# Reading a minibinder's interface with SigW, swap by swap

The starting design is an 88-residue helical minibinder that lays its third helix across the target, the RNA polymerase sigma factor SigW from Bacteria candidate phyla.

The target sequence, which may be one domain of the protein: MANGQITTPTTDEQIAQKVQKGNNETFSFLVEKYELSIKRYARKFTQDSETINDITQTVFLKAFSHINSFNPKLKFSSWLYRIAHNELVNFLKKKKELPLFDFDTFWPHSAPGKKELENETEKIMMRETFEKCLAKIPAKYREVINFYYLEDLSYEEISEILQTPVSTIGVRLKRGKTILKNLCHNKNIWNNQ

The starting binder: SEEEEREKLLKRFSRQLDKLEELLKRLGVEDEEFQEDKEKTLREVEEGHAGYANFLHNNMFGIAIHLALEKGADPEELRREIEEILSQ

Here is the predicted structure of the unmutated complex.
């Protein structure tokens, strides 16, 4: 029974349960919360903004239409990202273009110049530098770093999203952090080792 | 035909990934996921998912480059070897 003096914020899982019970308008809170994150995830698979918008819309339409299959004992974010991952893989499976290997995309570069950041507000510049560095590492490692450090997901949640064993998630995180350290030389990124 | 295109892509990716594996072995690079990634890539070609297979294939080369450079490979020599493999 709901307590009128509840002091904790309503969770995503509680909102999803309200939608399951027919309170459909509350789904908009989940859309507002996750739309930008889903678009950011989609950019790892495609650069086309119209495609990113279309896939994002499809993800939320599927989440809404299949909301009764969501298990509220589990994290809503994991379930939503699983849908997003599947839609992006399906997009790639239907794609007919075969772009050649692009060395500029995959070849490691020197970390952004530290001297350029020394005389300015470094926290803002470091965030932009981190994201530029992150874009330079292979997608396999980039996505686990994003999920673990930026989306604050557990190994188990990432494992379910990517359909990859937990032990492999750990190996990918370790390798991705090493590659990122070599690219960025930004010690603030590594404080949570 | 679609089957002819698929078979050509399968042969090319298989040849290129075999040569990439040989390169990594010569450099002493260990990638525990290489065989699984190769098998998945070739399976996606066989299933007609050329775009997804190409995405996976490019990522395998990107991973190999990063691992080889971490191991101390000469960047100019590595680039030439990767270009040669991809030209096969």
């Amino acid at each position: 029974m709901a307590n009128g003096q509840i002091t904790t914020p309503t969770t995503d899982e509680q909102i999803a349960q309200k939608v399951q019970k027919g309170n459909n308008e509350t789904f908009s809170f989940l859309v507002e919360k996750y739309e930008l994150s889903i678009k950011r995830y989609a950019r790892k698979f495609t650069q086309d903004s119209e495609t990113i918008n279309d896939i994002t819309q499809t993800v939320f339409l599927k989440a809404f239409s299949h909301i009764n299959s969501f298990n509220p004992k589990l994290k809503f974010s994991s379930w939503l990202y699983r849908i997003a991952h599947n839609e992006l893989v399906n997009f790639l499976k239907k794609k007919k273009e075969l772009p050649l290997f692009d060395f500029d995309t995959f070849w490691p570069h020197s970390a952004p110049g530290k001297k350029e950041l020394e005389n300015e507000t470094e926290k803002i510049m470091m965030r932009e530098t981190f994201e530029k560095c992150l874009a330079k590492i292979p997608a396999k490692y980039r996505e686990v770093i994003n999920f673990y450090y930026l989306e604050d997901l557990s190994y188990e949640e990432i494992s379910e999203i990517l359909q990859t064993p937990v032990s492999t998630i750990g190996v990918r995180l370790k390798r991705g952090k090493t590659i990122l350290k070599n690219l960025c030389h930004n010690k603030n990124i590594w404080n949570n080792q | 035909s679609e089957e002819e295109e698929r078979e050509k892509l399968l042969k090319r990716f298989s040849r290129q990934l075999d040569k990439l594996e040989e390169l990594l072995k010569r450099l002493g690079v260990e990638d525990e996921e290489f065989q699984e990634d190769k098998e998945k890539t070739l399976r996606e070609v066989e299933e007609g998912h050329a775009g997804y297979a190409n995405f996976l294939h490019n990522n395998m080369f990107g991973i190999a480059i990063h691992l080889a450079l971490e191991k101390g490979a000469d960047p100019e020599e590595l680039r030439r070897e990767i270009e040669e493999i991809l030209s096969q």

The structures and binding outcomes here are all computer predictions, not measurements.

Near the start of helix 3, binder Y52 and F55 rest on a patch formed by target F45, V89, L92 and K93. The helix then follows the target loop running from L98 to P108, sharing its aromatic side chains with binder helix 4. Elsewhere, the acidic binder residues D31, E32, E33 and D37 face a basic cluster of target K140, R172 and R175.

Each candidate is built on, and compared with, the best design so far, which I call the template.

## Candidate 1: I82→V

Binder I82, in helix 4, leans on target F103. Shortening it to valine leaves predicted binding about the same, so the template stands. V82 still reaches the ring, and binder I65 now touches it too, which suggests the missing methyl group is dispensable.

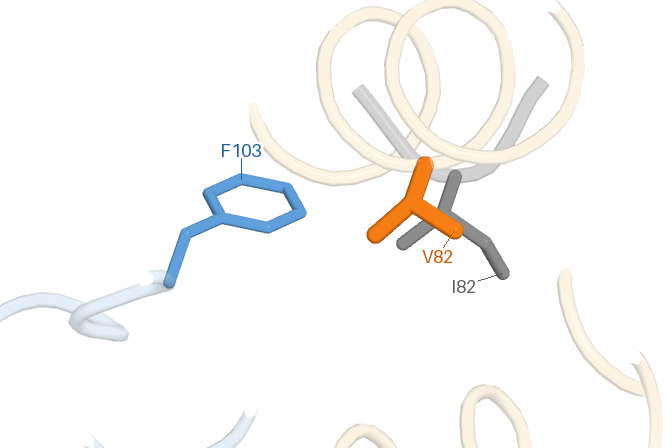
I82→V beside target F103, with the old side chain in gray, the new one in orange and target residues in blue. Here and below, any dashes link polar atoms that lie close in one sampled model; a bond that most other predictions lack is treated as absent in the text.

## Candidate 2: N59→E

Binder N59, in helix 3, hydrogen-bonds to the backbone of target A139. The swap to glutamate is predicted to improve binding, and this candidate becomes the template.

E59 keeps the hydrogen bond and also lies against target F106, P138 and A139, while binder I65 picks up target F103. The longer side chain probably fills the space better, and its charge may suit the neighboring target K140.

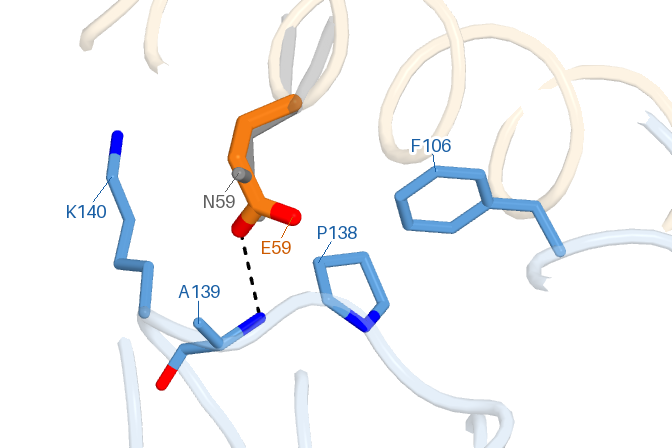
N59→E among target F106, P138, A139 and K140.

## Candidate 3: E32→P

Binder E32 sits in the loop before helix 2 and, in this template, only grazes target V171 and R175. With proline there, predicted binding hardly moves, and the swap is set aside. P32 just brushes R175, so one marginal contact seems to have replaced another.

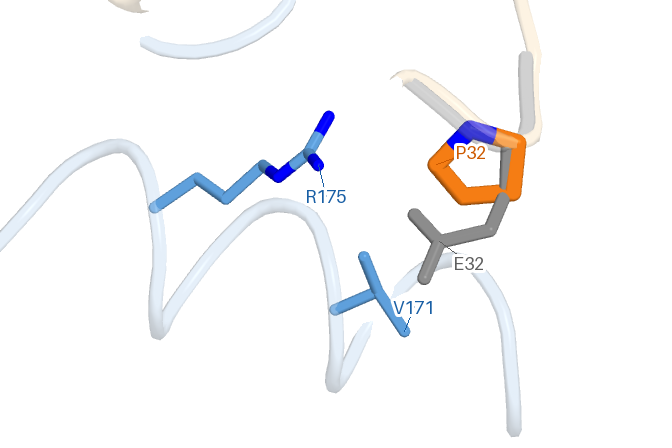
E32→P near target V171 and R175.

## Candidate 4: E33→L/F61→K

Binder E33, in helix 2, forms salt bridges with target K140 and R172, while binder F61, in helix 3, rests against target F101. Together, the swaps are predicted to impair binding severely, and neither is kept.

The candidate cannot be placed reliably on the target, so there are no new contacts to read. Leucine cannot pair with basic side chains, and lysine brings a charge to an aromatic surface. Either change, or both, could be responsible.

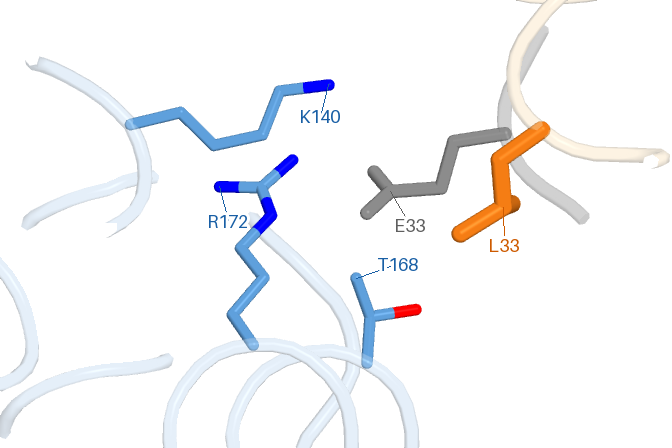
E33→L, laid onto the earlier design's pose, with target K140, T168 and R172.

## Candidate 5: N54→L/N58→M

These helix 3 asparagines both hydrogen-bond to the backbone of target P99; binder N54 also touches target L98, and binder N58 touches target F101. Predicted binding is sharply impaired, so the template keeps its asparagines.

L54 still meets L98, and M58 lies against target F101 and F106, but the bonds to P99 are gone. Binder F61 and I65 also lose F101, and binder E59 loses F106. New links from E59 to the target K140 backbone and from binder R79 to target D104 evidently do not compensate. My reading is that hydrogen bonding holds the target loop in position for its other partners, though the swaps cannot be judged separately.

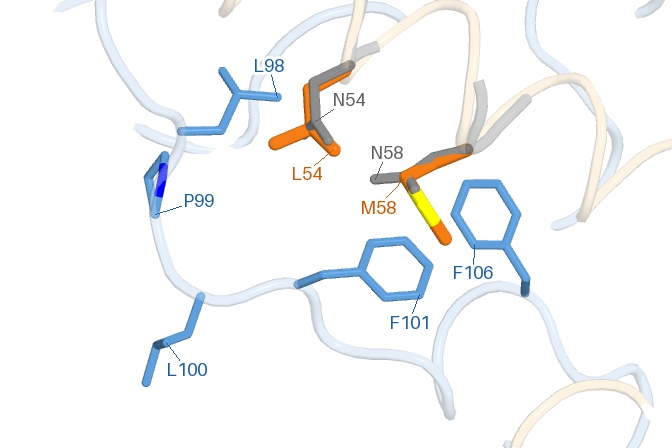
N54→L/N58→M along target L98, P99, L100, F101 and F106.

## Candidate 6: E32→V

Valine replaces the binder's loop glutamate, which skims target V171 and R175. The prediction is for essentially unchanged binding, and the template stays. V32 makes the same glancing contacts, consistent with this side chain contributing little in the current setting.

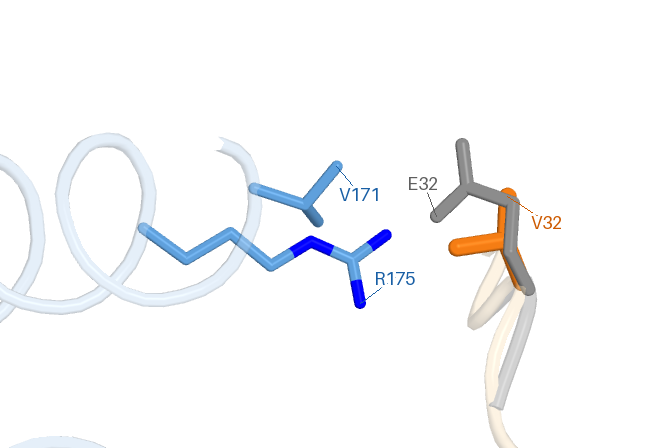
E32→V near target V171 and R175.

## Candidate 7: D37→E/I63→T

Binder D37, in helix 2, pairs with target K140, and binder I63, in helix 3, sits against target P138, K140 and Y141. The combination is predicted to improve binding, and both swaps enter the template.

E37 preserves the salt bridge, while the smaller T63 touches only P138. Binder F55 gains target K44, and binder H66 gains target I137. Meanwhile binder D31 loses its bridge to target R175, and binder E59 no longer presses on target P138 and A139. A smaller, more polar residue beside K140 may let the helix settle differently, or glutamate may reach the lysine more comfortably; neither swap can claim the gain alone.

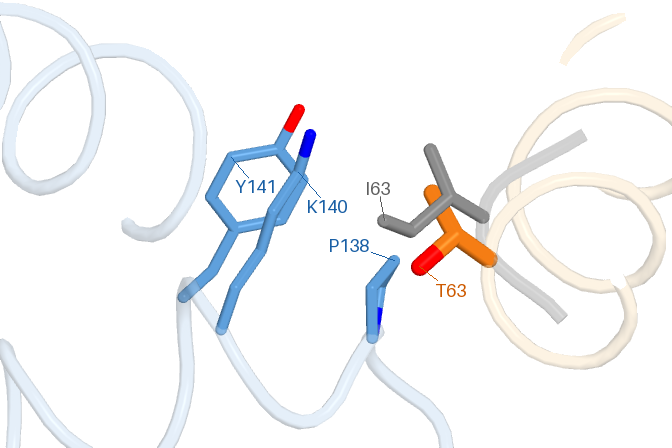
I63→T beside target P138, K140 and Y141.

## Candidate 8: F61→L

The ring of binder F61 contacts target F101. Exchanging it for leucine makes no appreciable difference to predicted binding, and F61 is retained. L61 still meets F101, and binder E37 adds a salt bridge to target R172. A nonpolar side chain of this size seems sufficient, with no need for aromaticity.

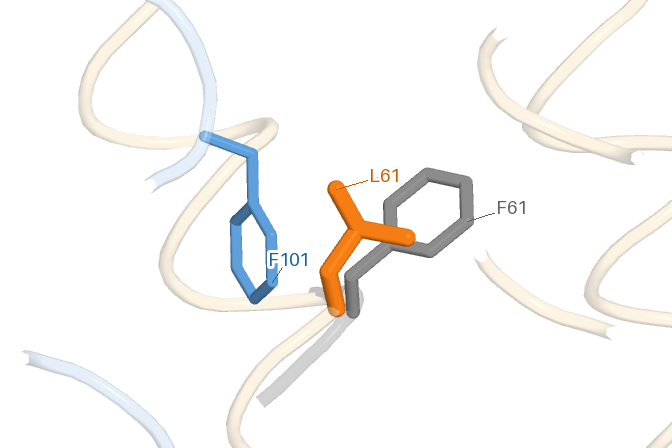
F61→L against target F101.

## Candidate 9: I82→V

On the present template, binder I82 still contacts target F103 from helix 4. Valine again leaves predicted binding level and is not adopted. It maintains the F103 contact, so the position appears to accept either branched side chain.

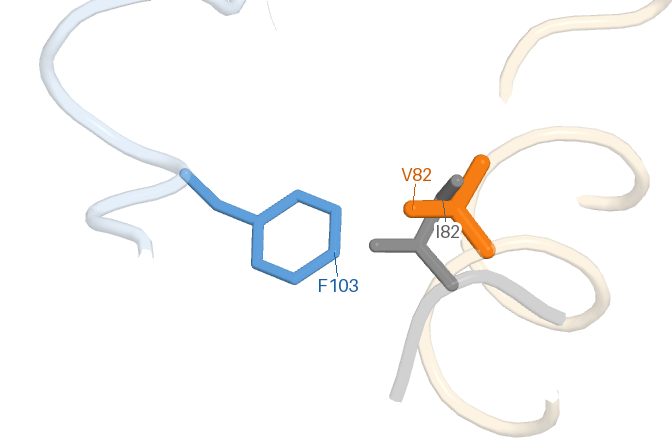
I82→V next to target F103.

## Candidate 10: E32→L/E33→H

Binder E32 now forms a salt bridge with target R175, while its neighbor E33 bridges to target K140 and R172. Replacing both acids is predicted to impair binding, and the candidate is dropped.

L32 finds no lasting partner, and H33 touches target T168 instead of the basic residues. Binder E37 gains a bridge to R172 and binder E59 regains packing against target A139, apparently without making up the difference. Lost charge pairing is the likely cost. I suspect E33 matters more, since position 32 tolerates nonpolar swaps in candidates 3 and 6, but those use an earlier template.

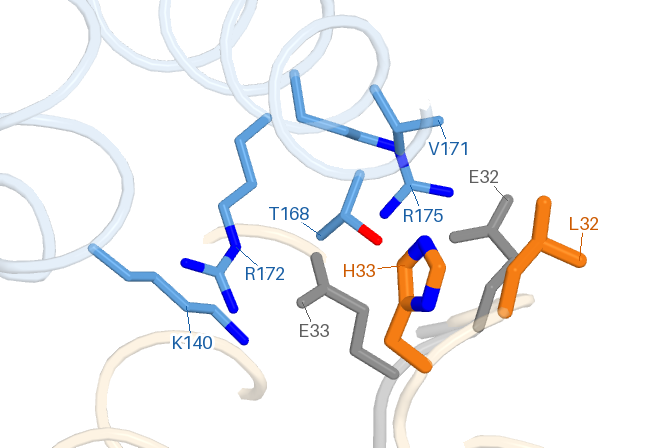
E32→L/E33→H facing target K140, T168, V171, R172 and R175.

## Candidate 11: F55→M

Binder F55, in helix 3, nestles among target K44, F45 and L92. With methionine in its place, predicted binding is impaired, so phenylalanine stays. M55 reaches F45 and L92 but misses K44. A slender, flexible chain probably covers this patch less well than a broad, rigid ring.

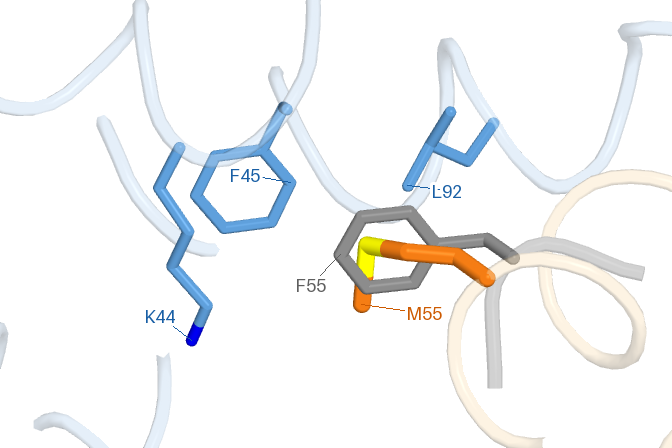
F55→M among target K44, F45 and L92.

## Candidate 12: E37→K

This swap reverses the charge of binder E37, a salt-bridge partner of target K140. Binding is predicted to hold roughly steady, and the template keeps E37.

K37 makes no persistent contact, and binder H66 loses its hydrogen bond to the target K136 backbone. However, binder E33, L67 and E70 gain packing against target K140, P138 and I179, respectively. Those adjustments may offset the losses, or the E37 bridge may simply be worth little.

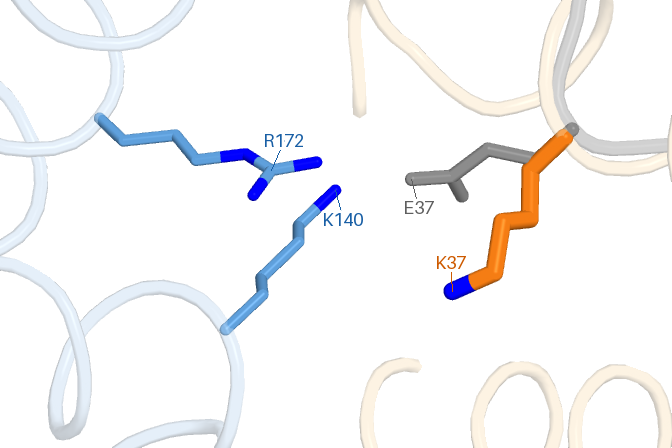
E37→K near target K140 and R172.

## Candidate 13: E32→P

Proline goes into the binder loop on a template where E32 is salt-bridged to target R175. Here the swap is predicted to improve binding, and it is carried forward.

P32 rests against R175. Binder E33 adds packing against target K140, binder E37 bridges to target R172, and binder L67 reaches target P138. Proline restricts the backbone and may steady the entrance to helix 2, presenting its acids to the basic cluster. Since the same swap is neutral in candidate 3, the benefit appears to depend on D37→E/I63→T being in place.

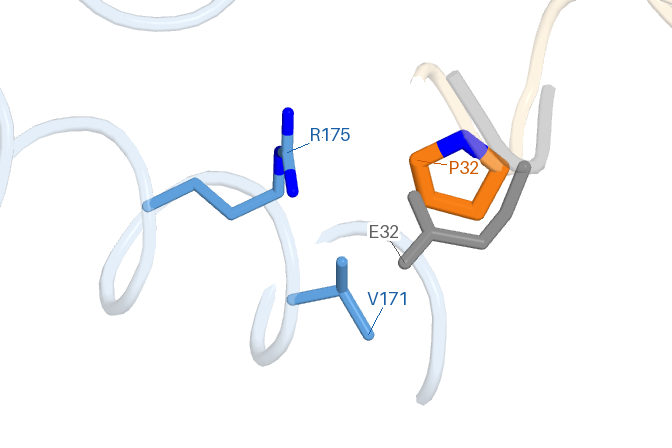
E32→P beside target V171 and R175.

## Candidate 14: F55→M

In the template carrying P32, binder F55 still lies against target K44, F45 and L92. Methionine is predicted to impair binding greatly and is rejected. The K44 contact disappears as before, and binder E70 also loses target I179. Poorer seating at one end of helix 3 may be felt at the other, although the contacts do not fully explain the larger penalty.

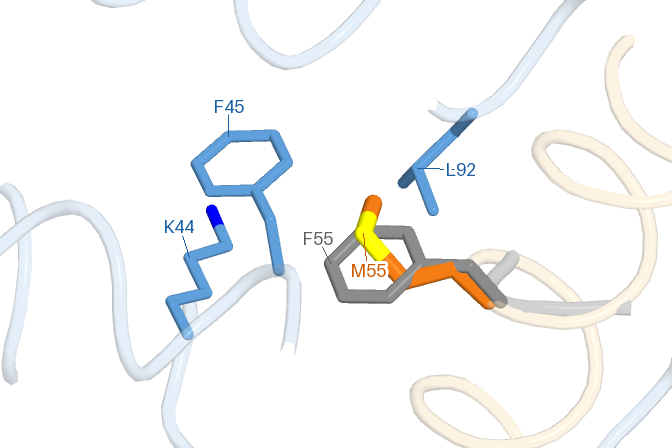
F55→M with target K44, F45 and L92.

## Candidate 15: E47→K

Binder E47, in helix 2, has no stable contact with the target. Reversing its charge has little effect on predicted binding, and the template is unchanged. K47 is likewise unengaged, presumably because the position lies outside the interface.

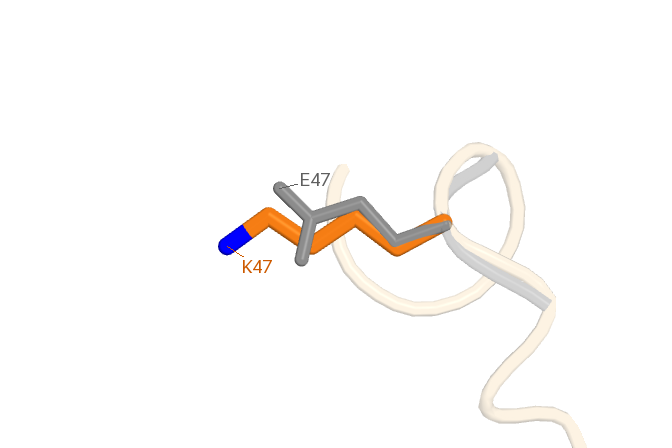
E47→K, with no target residue close enough to be drawn.

## The design carrying E32→P/D37→E/N59→E/I63→T

Candidate 13 is the best overall, with a confidently modelled interface and predicted binding far better than that of the starting design.

Its sequence: SEEEEREKLLKRFSRQLDKLEELLKRLGVEDPEFQEEKEKTLREVEEGHAGYANFLHNEMFGTAIHLALEKGADPEELRREIEEILSQ

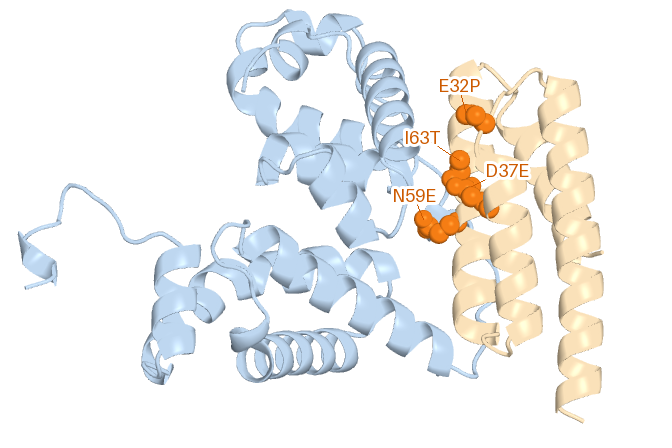
The whole final complex, with the target in pale blue, the binder in pale orange and the side chains from E32→P/D37→E/N59→E/I63→T as orange spheres.

## What SigW wants from a binder

The predictions favor an interface carried by binder helix 3. The clearest preference is for phenylalanine at binder position 55, covering target K44, F45 and L92. Along the target loop, the asparagine pair at binder positions 54 and 58 is favored, although only N54 retains its bond to target P99 in the final model.

Target F101, F103 and W107 are met largely by nonpolar binder residues, including F61, I65, L78, I82 and L86, with leucine acceptable at 61 and valine at 82. Binder Y52 and H66 are well engaged, but no swap tests them.

Around the target's basic cluster, the favored binder has glutamate at 33, the E37/T63 pair and, in that setting, proline at 32. The charge at 37 appears negotiable. Glutamate is also preferred to asparagine at 59, though its early contacts do not persist in the final model.

The changes the predictions warn against are methionine at 55, nonpolar replacements for both asparagines, and removal of the acid at 33 together with either leucine at 32 or lysine at 61.